# Side-chain replacements in a minibinder against an archaeal PRC-barrel domain-containing protein

The target was a PRC-barrel domain-containing protein from Archaea.

Target sequence: MRAELTSLFGLNIYTNNGVYVGKLQDLVIDVEEQKVTGLAVSDINRELFDISSRGIIIPYRWVITAADIIIIRDVIQRYKKRKED

Starting minibinder sequence: DLRGKKIVRVRLVFRDSKGKITVIDFYFIINIKKEAEEMRQVVEIAEEIAEELSKRKGRLLSMPYTPLN

This is the structural model for those sequences.
Amino acid sequence: MRAELTSLFGLNIYTNNGVYVGKLQDLVIDVEEQKVTGLAVSDINRELFDISSRGIIIPYRWVITAADIIIIRDVIQRYKKRKED
Amino acid sequence: DLRGKKIVRVRLVFRDSKGKITVIDFYFIINIKKEAEEMRQVVEIAEEIAEELSKRKGRLLSMPYTPLN
């Protein structure tokens, strides 16, 4: 778990449809469960996200795979709606 | 609302051989009822991460722990 966490930093994030999301900046970790719970994402794709913030936080459960890139579930449409609120 | 939970930020500051500074933050959520045990785990995890990252990011200059709530 710990060595695997360091391999995630700076990786680019795409949806499983190949749409660029952003770049991993920081991690949120739950110590009791010994799990990453969130990814803080920077350099976000402005065509996908119409927000003023520098980044977003996505739940780790959306991650499908994490090797040389991170692939997440294609749920971005729901996130766009939340940001308008 | 994080009743019964504490958030600790660990900030890793590295300097490479060219003098470039890299700052990497980790946010740890711990159970207040087990604070001493879980803080020992935070330190262990953070030190392991710092050791591994130093291979790519240079020498660790500091690793402050900051409670956020």

All structures and binding effects described here were computed, and none was measured.

## Step 1: K34M, I45M and E48A

The K34M, I45M and E48A variant had lower predicted affinity than the starting design, which served as the baseline and was kept. Binder K34 had formed a salt bridge with target E32, while on the binder's helix I45 lay against target R2 and E48 paired with its charge. The variant could not be placed reliably on the target. Neither methionine nor alanine can make a salt bridge, a plausible cost, though the replacements were not tested separately.

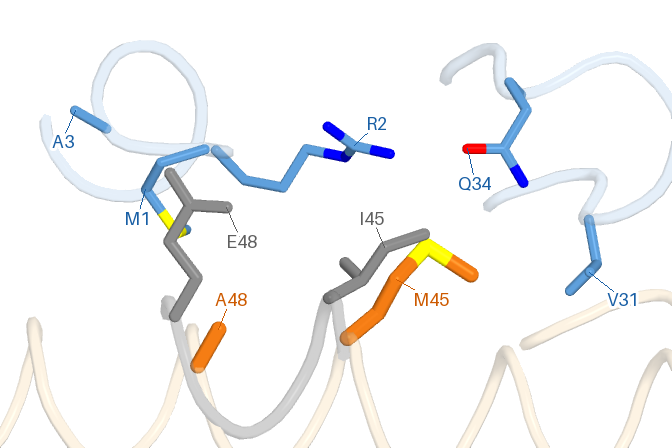
I45M and E48A near target R2, A3, V31 and Q34, with old side chains in gray, new ones in orange and target residues in blue. Only one of the repeated predictions is pictured each time, with dashes for its possible hydrogen bonds; the text follows the consensus of the predictions, so the two can differ.

## Step 2: I45Y

When I45Y was introduced into the baseline, predicted binding weakened. The isoleucine had rested against target R2, and with tyrosine no dependable binding arrangement emerged. The larger ring may have fitted poorly on this face of the helix.

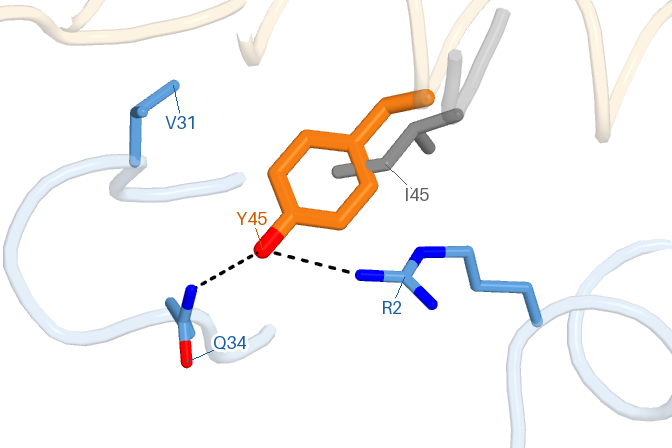
I45Y with target R2, V31 and Q34.

## Step 3: D25N

Against the target, the D25N variant was predicted to perform better, and it became the baseline. Binder D25, on the second strand, had made a backbone hydrogen bond to target D26, but this brought their negative charges close together. Asparagine kept the bond and settled against D26. Since the amide is nearly the same size as the acid, relief of repulsion was the likely explanation.

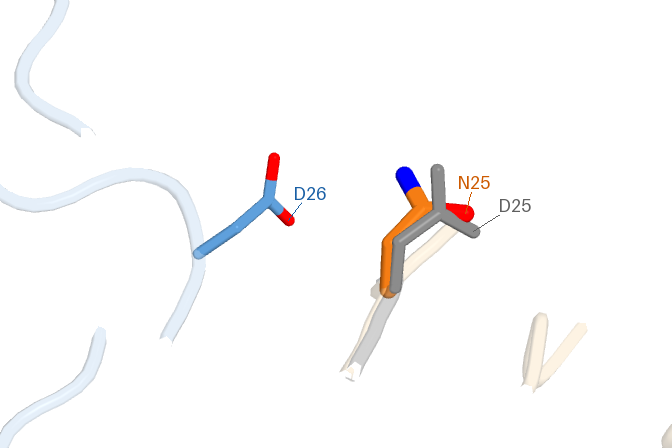
D25N beside target D26.

## Step 4: E38H

The computed outcome of E38H was essentially no change in binding, and it was not retained. Like the glutamate, histidine at this helical position touched target V31 and E32, but without putting a negative charge beside E32. Binder R56 also gained packing against target T6. Removing a like charge was evidently not always enough, and the contacts did not show why.

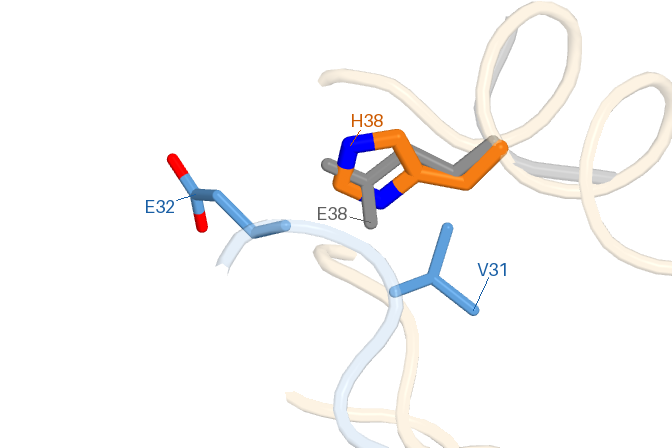
E38H with target V31 and E32.

## Step 5: I24L

Variant I24L had a predicted affinity similar to that of the baseline, which stayed in place. Both side chains reached from the binder's second strand to F9 in a target loop. This hydrophobic contact seemed indifferent to where the side chain branched.

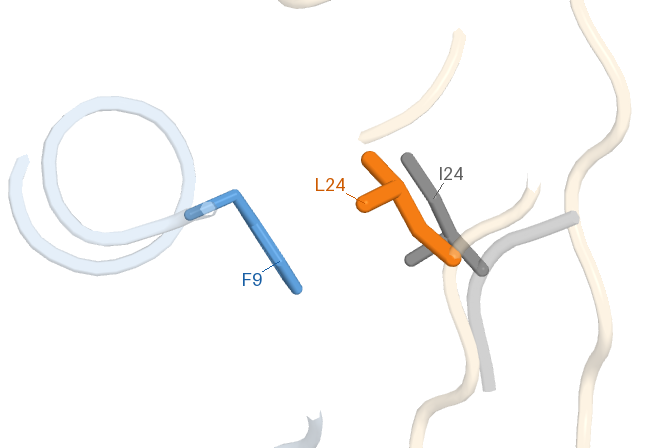
I24L next to target F9.

## Step 6: E38Q and I49F

When E38Q and I49F were introduced together, predicted binding improved, and both were carried forward. Binder I49 had only grazed target L5 and T6, whereas phenylalanine extended from the helix to meet target R2, L5, T6 and I29. Binder Q38 stayed against target V31 and E32 without the like charge, although binder Q41 lost its hydrogen bond to target Q34. Better filling by the ring was an attractive explanation, given how little E38H had done, but glutamine's share was not isolated.

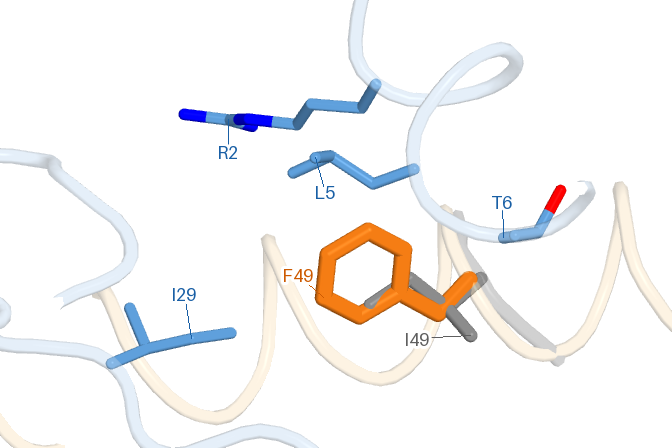
I49F among target R2, L5, T6 and I29.

## Step 7: I29T, Q41S and F49Q

The I29T, Q41S and F49Q variant was predicted to perform worse than the baseline. Binder T29 kept the backbone pairing with target I29 and V31 but no longer lay against V28. Serine scarcely reached target V31, and of the ring's former partners glutamine retained only target L5. Binder I45 and E52 also lost contact with target R2 and A3, respectively. Together, the replacements probably left too much of the target uncovered.

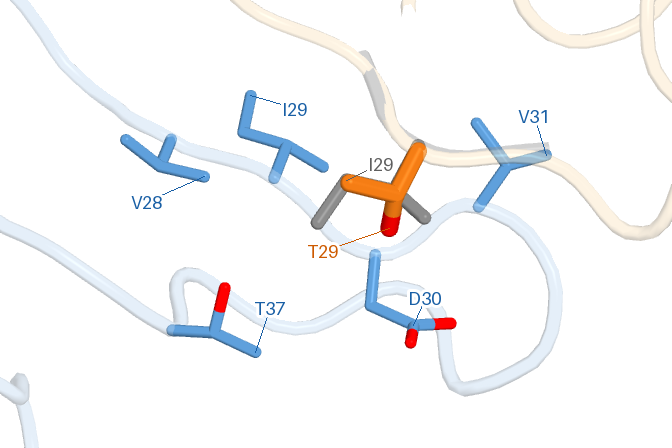
I29T with target V28, I29, D30, V31 and T37.

## Step 8: I45Y and L53P

The modelled outcome of I45Y with L53P was a loss of binding. Binder I45 and L53 had touched target R2 and T6, respectively, and neither new residue held a lasting contact. Binder F49 also left target I29, binder E52 left target A3, and binder R56 lost a hydrogen bond to target T6. Proline may have distorted the helix, but I45Y had already been unfavorable alone, so either could have contributed.

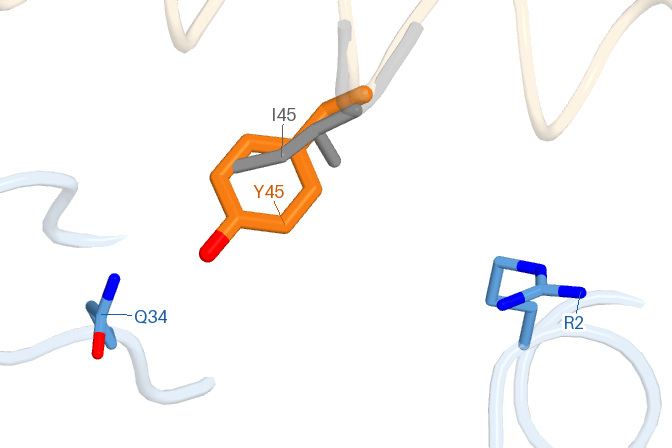
I45Y near target R2 and Q34.

## Step 9: I29E

Variant I29E showed lower computed affinity than the baseline. Glutamate preserved both the contact with target V28 and the main-chain hydrogen bonds to target I29 and V31, but its carboxylate sat close to target D30. This looked like the converse of D25N, with repulsion added along an acidic target strand. Glutamate's weaker preference for strands may also have mattered.

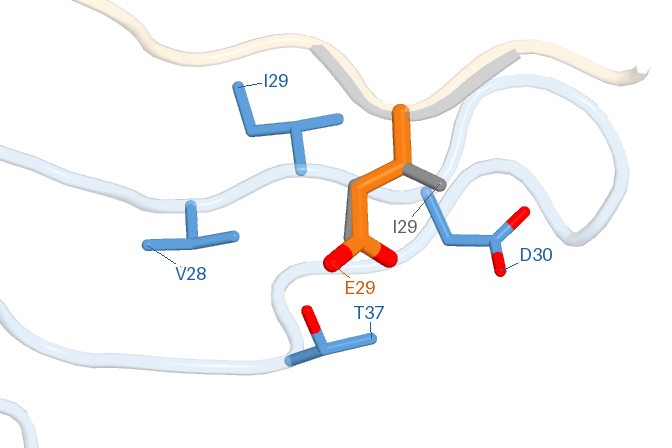
I29E alongside target V28, I29, D30 and T37.

## Step 10: I30L, E48A and E52F

When I30L, E48A and E52F were put into the baseline, predicted binding weakened sharply. Binder L30 still met target V31. Alanine touched target R2 but could not replace the salt bridge, and phenylalanine lay against target T6 where glutamate had contacted A3. Binder R56 also lost a hydrogen bond to that threonine. The missing polar interactions along the helix offered a reasonable explanation, without singling out one replacement.

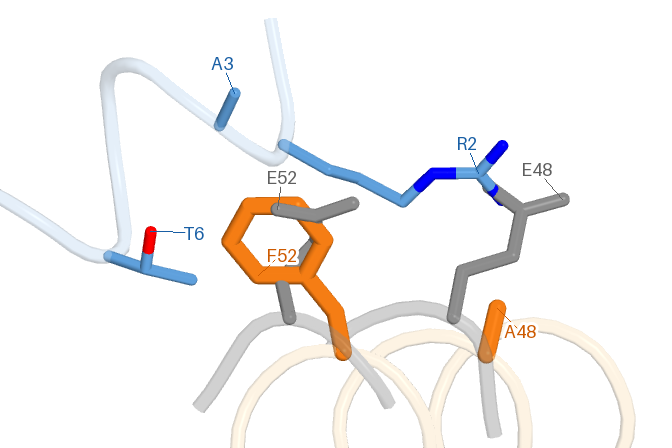
E52F and E48A with target R2, A3 and T6.

## Step 11: E48I, F49L and R56M

Against the target, the E48I, F49L and R56M variant was predicted to perform far worse than the baseline. Isoleucine gave up the salt bridge to target R2, and leucine only brushed target L5, T6 and I29. Methionine touched target T6 without arginine's hydrogen bonds. Binder I45 and E52 lost their contacts too, suggesting that the helix needed specific shapes and polar groups that these hydrophobic side chains could not supply.

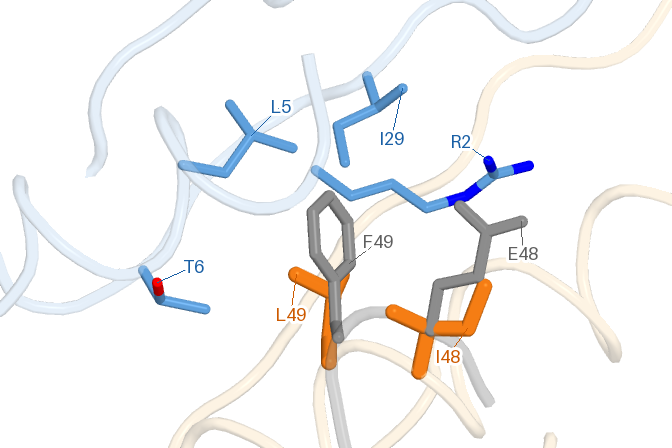
F49L and E48I with target R2, L5, T6 and I29.

## Step 12: I29L, N31Y and Q38V

The predicted outcome of I29L, N31Y and Q38V was a large loss of binding. Binder L29 maintained the strand pairing and the contact with target V28. Tyrosine leaned on target E32 where asparagine had hydrogen-bonded to it, and valine kept target V31 but no longer reached E32. Depriving that carboxylate of polar neighbors may have been costly, although the individual effects were unresolved.

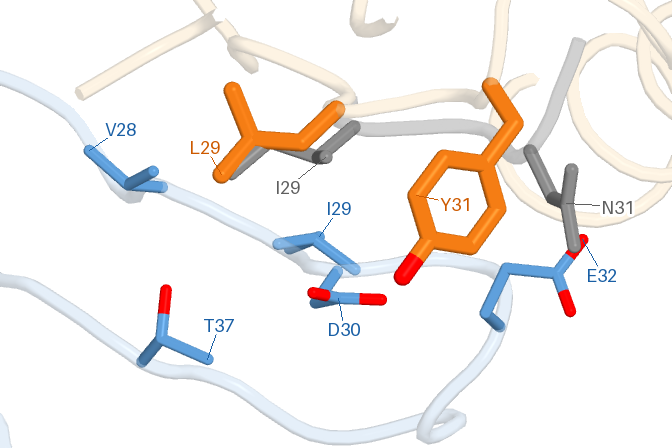
I29L and N31Y along target V28, I29, D30 and E32.

## Step 13: I7V, K18S and F26L

The I7V, K18S and F26L variant had much higher predicted affinity and became the baseline. Binder positions 7, in the first strand, and 18, in a loop, made no persistent target contact before or after. Binder F26 had lain against target F9, L27 and I29, which leucine only skimmed. Meanwhile binder F49 gained target F9 and L27, and binder L53 also reached F9. The smaller strand residue may have made room for the helix to engage this hydrophobic patch, but indirect contributions from I7V and K18S could not be excluded.

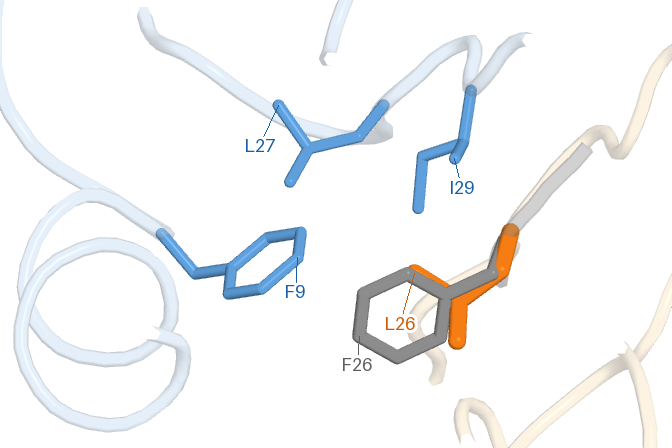
F26L with target F9, L27 and I29.

## Step 14: Y27L, K34N and E52Y

When Y27L, K34N and E52Y were introduced, predicted binding was greatly weakened, and the binder sat differently on the target. Binder Y27 had covered target D26 and V28 while pairing through its backbone with target L27 and I29; the leucine merely grazed target L5. Asparagine lost the salt bridge to target E32, and the new tyrosine lost glutamate's contacts with target A3 and T6. With the whole binder repositioned, these losses could not be read as purely local effects.

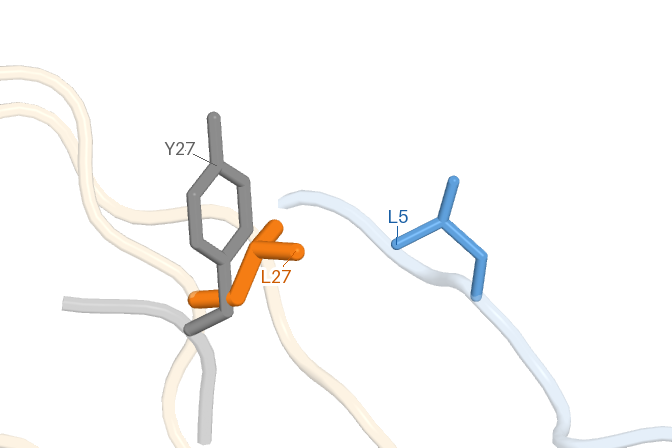
Y27L near target L5, with the old binder superimposed on the new pose.

## Step 15: F28Q, I29F and Q38R

The F28Q, I29F and Q38R variant performed far worse than the baseline in the predictions, and yielded no trustworthy complex. Binder F28 had covered target I29 and V31, binder I29 had paired with the target strand beside V28, and binder Q38 had touched target V31 and E32. Changing polarity and bulk at neighboring positions could have disrupted the strand pairing, but there were no reliable new contacts to confirm it.

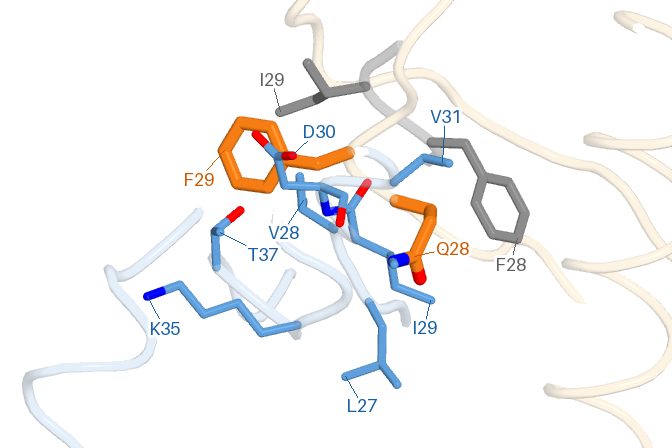
I29F and F28Q near target L27, V28, I29, D30 and V31, with the variant superimposed on the baseline pose.

## Step 16: L53Y

The computed outcome of L53Y was a loss in target engagement. Tyrosine touched target T6 and F9 just as leucine had, but binder F49 lost target R2 and L27, and binder V23 lost its backbone hydrogen bond to target Q25. The bulkier residue on the helix probably kept its own contacts at the expense of the surrounding fit.

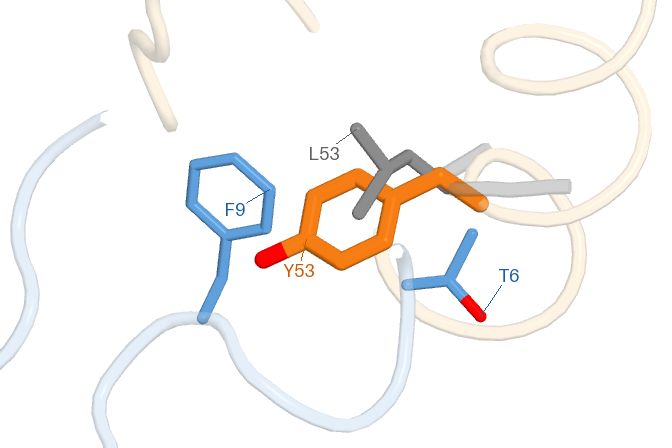
L53Y beside target T6 and F9.

## Step 17: K5A, L26R and F28R

The K5A, L26R and F28R variant had much lower predicted affinity than the baseline, and its position on the target was uncertain. Alanine removed the lysine on the binder's first strand that had formed a salt bridge with target E32. The arginines replaced residues facing target F9, L27, I29 and V31, a nonpolar surface where burying charge would presumably be expensive.

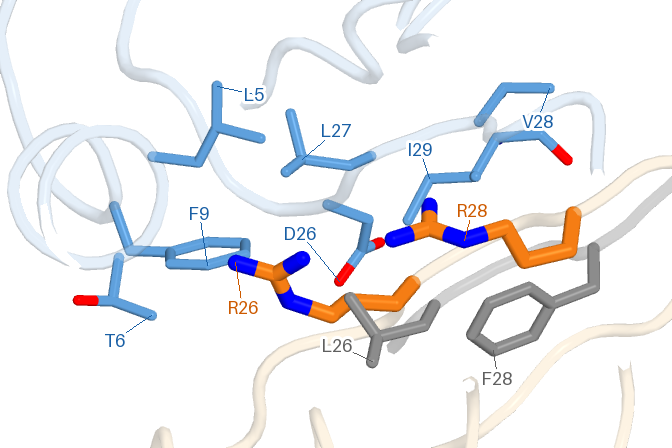
F28R and L26R near target L5, F9, L27 and I29, with the variant overlaid on the baseline pose.

## Step 18: N25Q, I29V and F49D

When N25Q, I29V and F49D were introduced into the baseline, predicted binding fell steeply, and no convincing docked arrangement remained. Binder N25 had hydrogen-bonded to target D26 and L27, binder I29 had rested on target V28, and binder F49 had spanned target R2, L5, T6, F9, L27 and I29. A short acid seemed ill suited to that largely hydrophobic site, although the longer amide and the shorter branched residue on the strand may also have contributed.

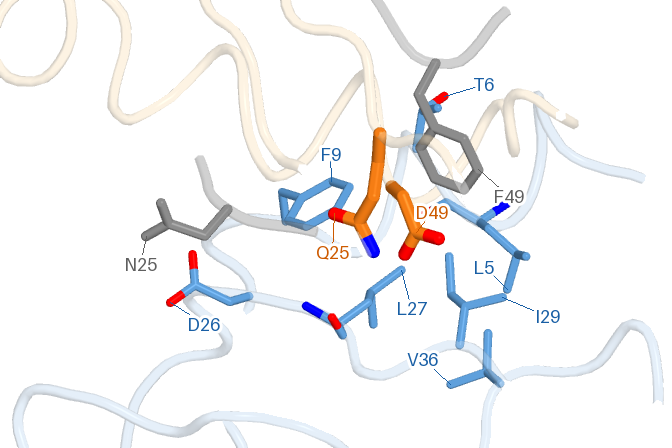
F49D and N25Q near target L5, T6, F9, D26, L27 and I29, with the variant overlaid on the baseline pose.

## The final design and what the predictions favored

The best design overall came from step 13. It carried I7V, K18S, D25N, F26L, E38Q and I49F, and was predicted to bind far better than the starting design, with a confidently modelled interface.

Final sequence: DLRGKKVVRVRLVFRDSSGKITVINLYFIINIKKEAEQMRQVVEIAEEFAEELSKRKGRLLSMPYTPLN

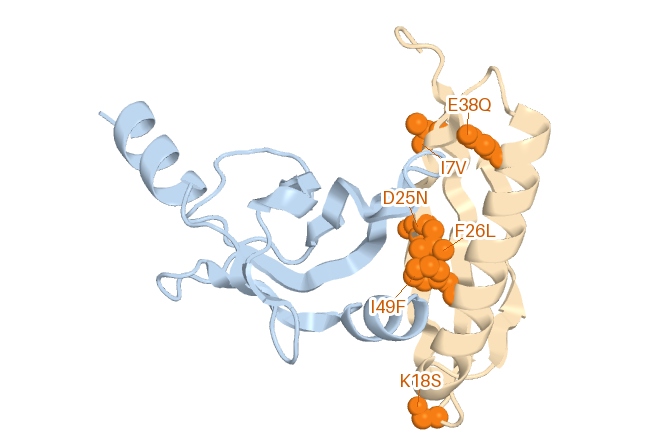
The whole final complex, with the target in pale blue, the binder in pale orange and side chains that differ from the start as orange spheres.

The predictions favored a binder strand paired with the target's backbone from Q25 to V31. Along it, the preferred design had a neutral amide at binder position 25, aromatic residues at 27 and 28, and branched hydrophobic residues at 29 and 30. Either isoleucine or leucine served at binder position 24, against target F9.

On the binder's helix, they favored phenylalanine at 49, over target L5, F9, L27 and I29, with medium-sized aliphatic residues at binder positions 45 and 53 and at 26 on the adjoining strand. Polar partners surrounded this center: binder E48 for target R2, binder R56 for target T6, and binder K5, N31, K34 and Q38 for target E32. Many of these preferences rested on grouped replacements, so they were better supported as a set than individually.

The clearest things to avoid, each seen in a single replacement, were acids at binder positions 25 and 29, beside target D26 and D30, and tyrosine at binder positions 45 and 53. The combined variants also argued against proline in the helix, against removing the polar partners of target R2, T6 and E32, and against polar or charged side chains at binder positions 26, 28 and 49, which faced the target's hydrophobic patch.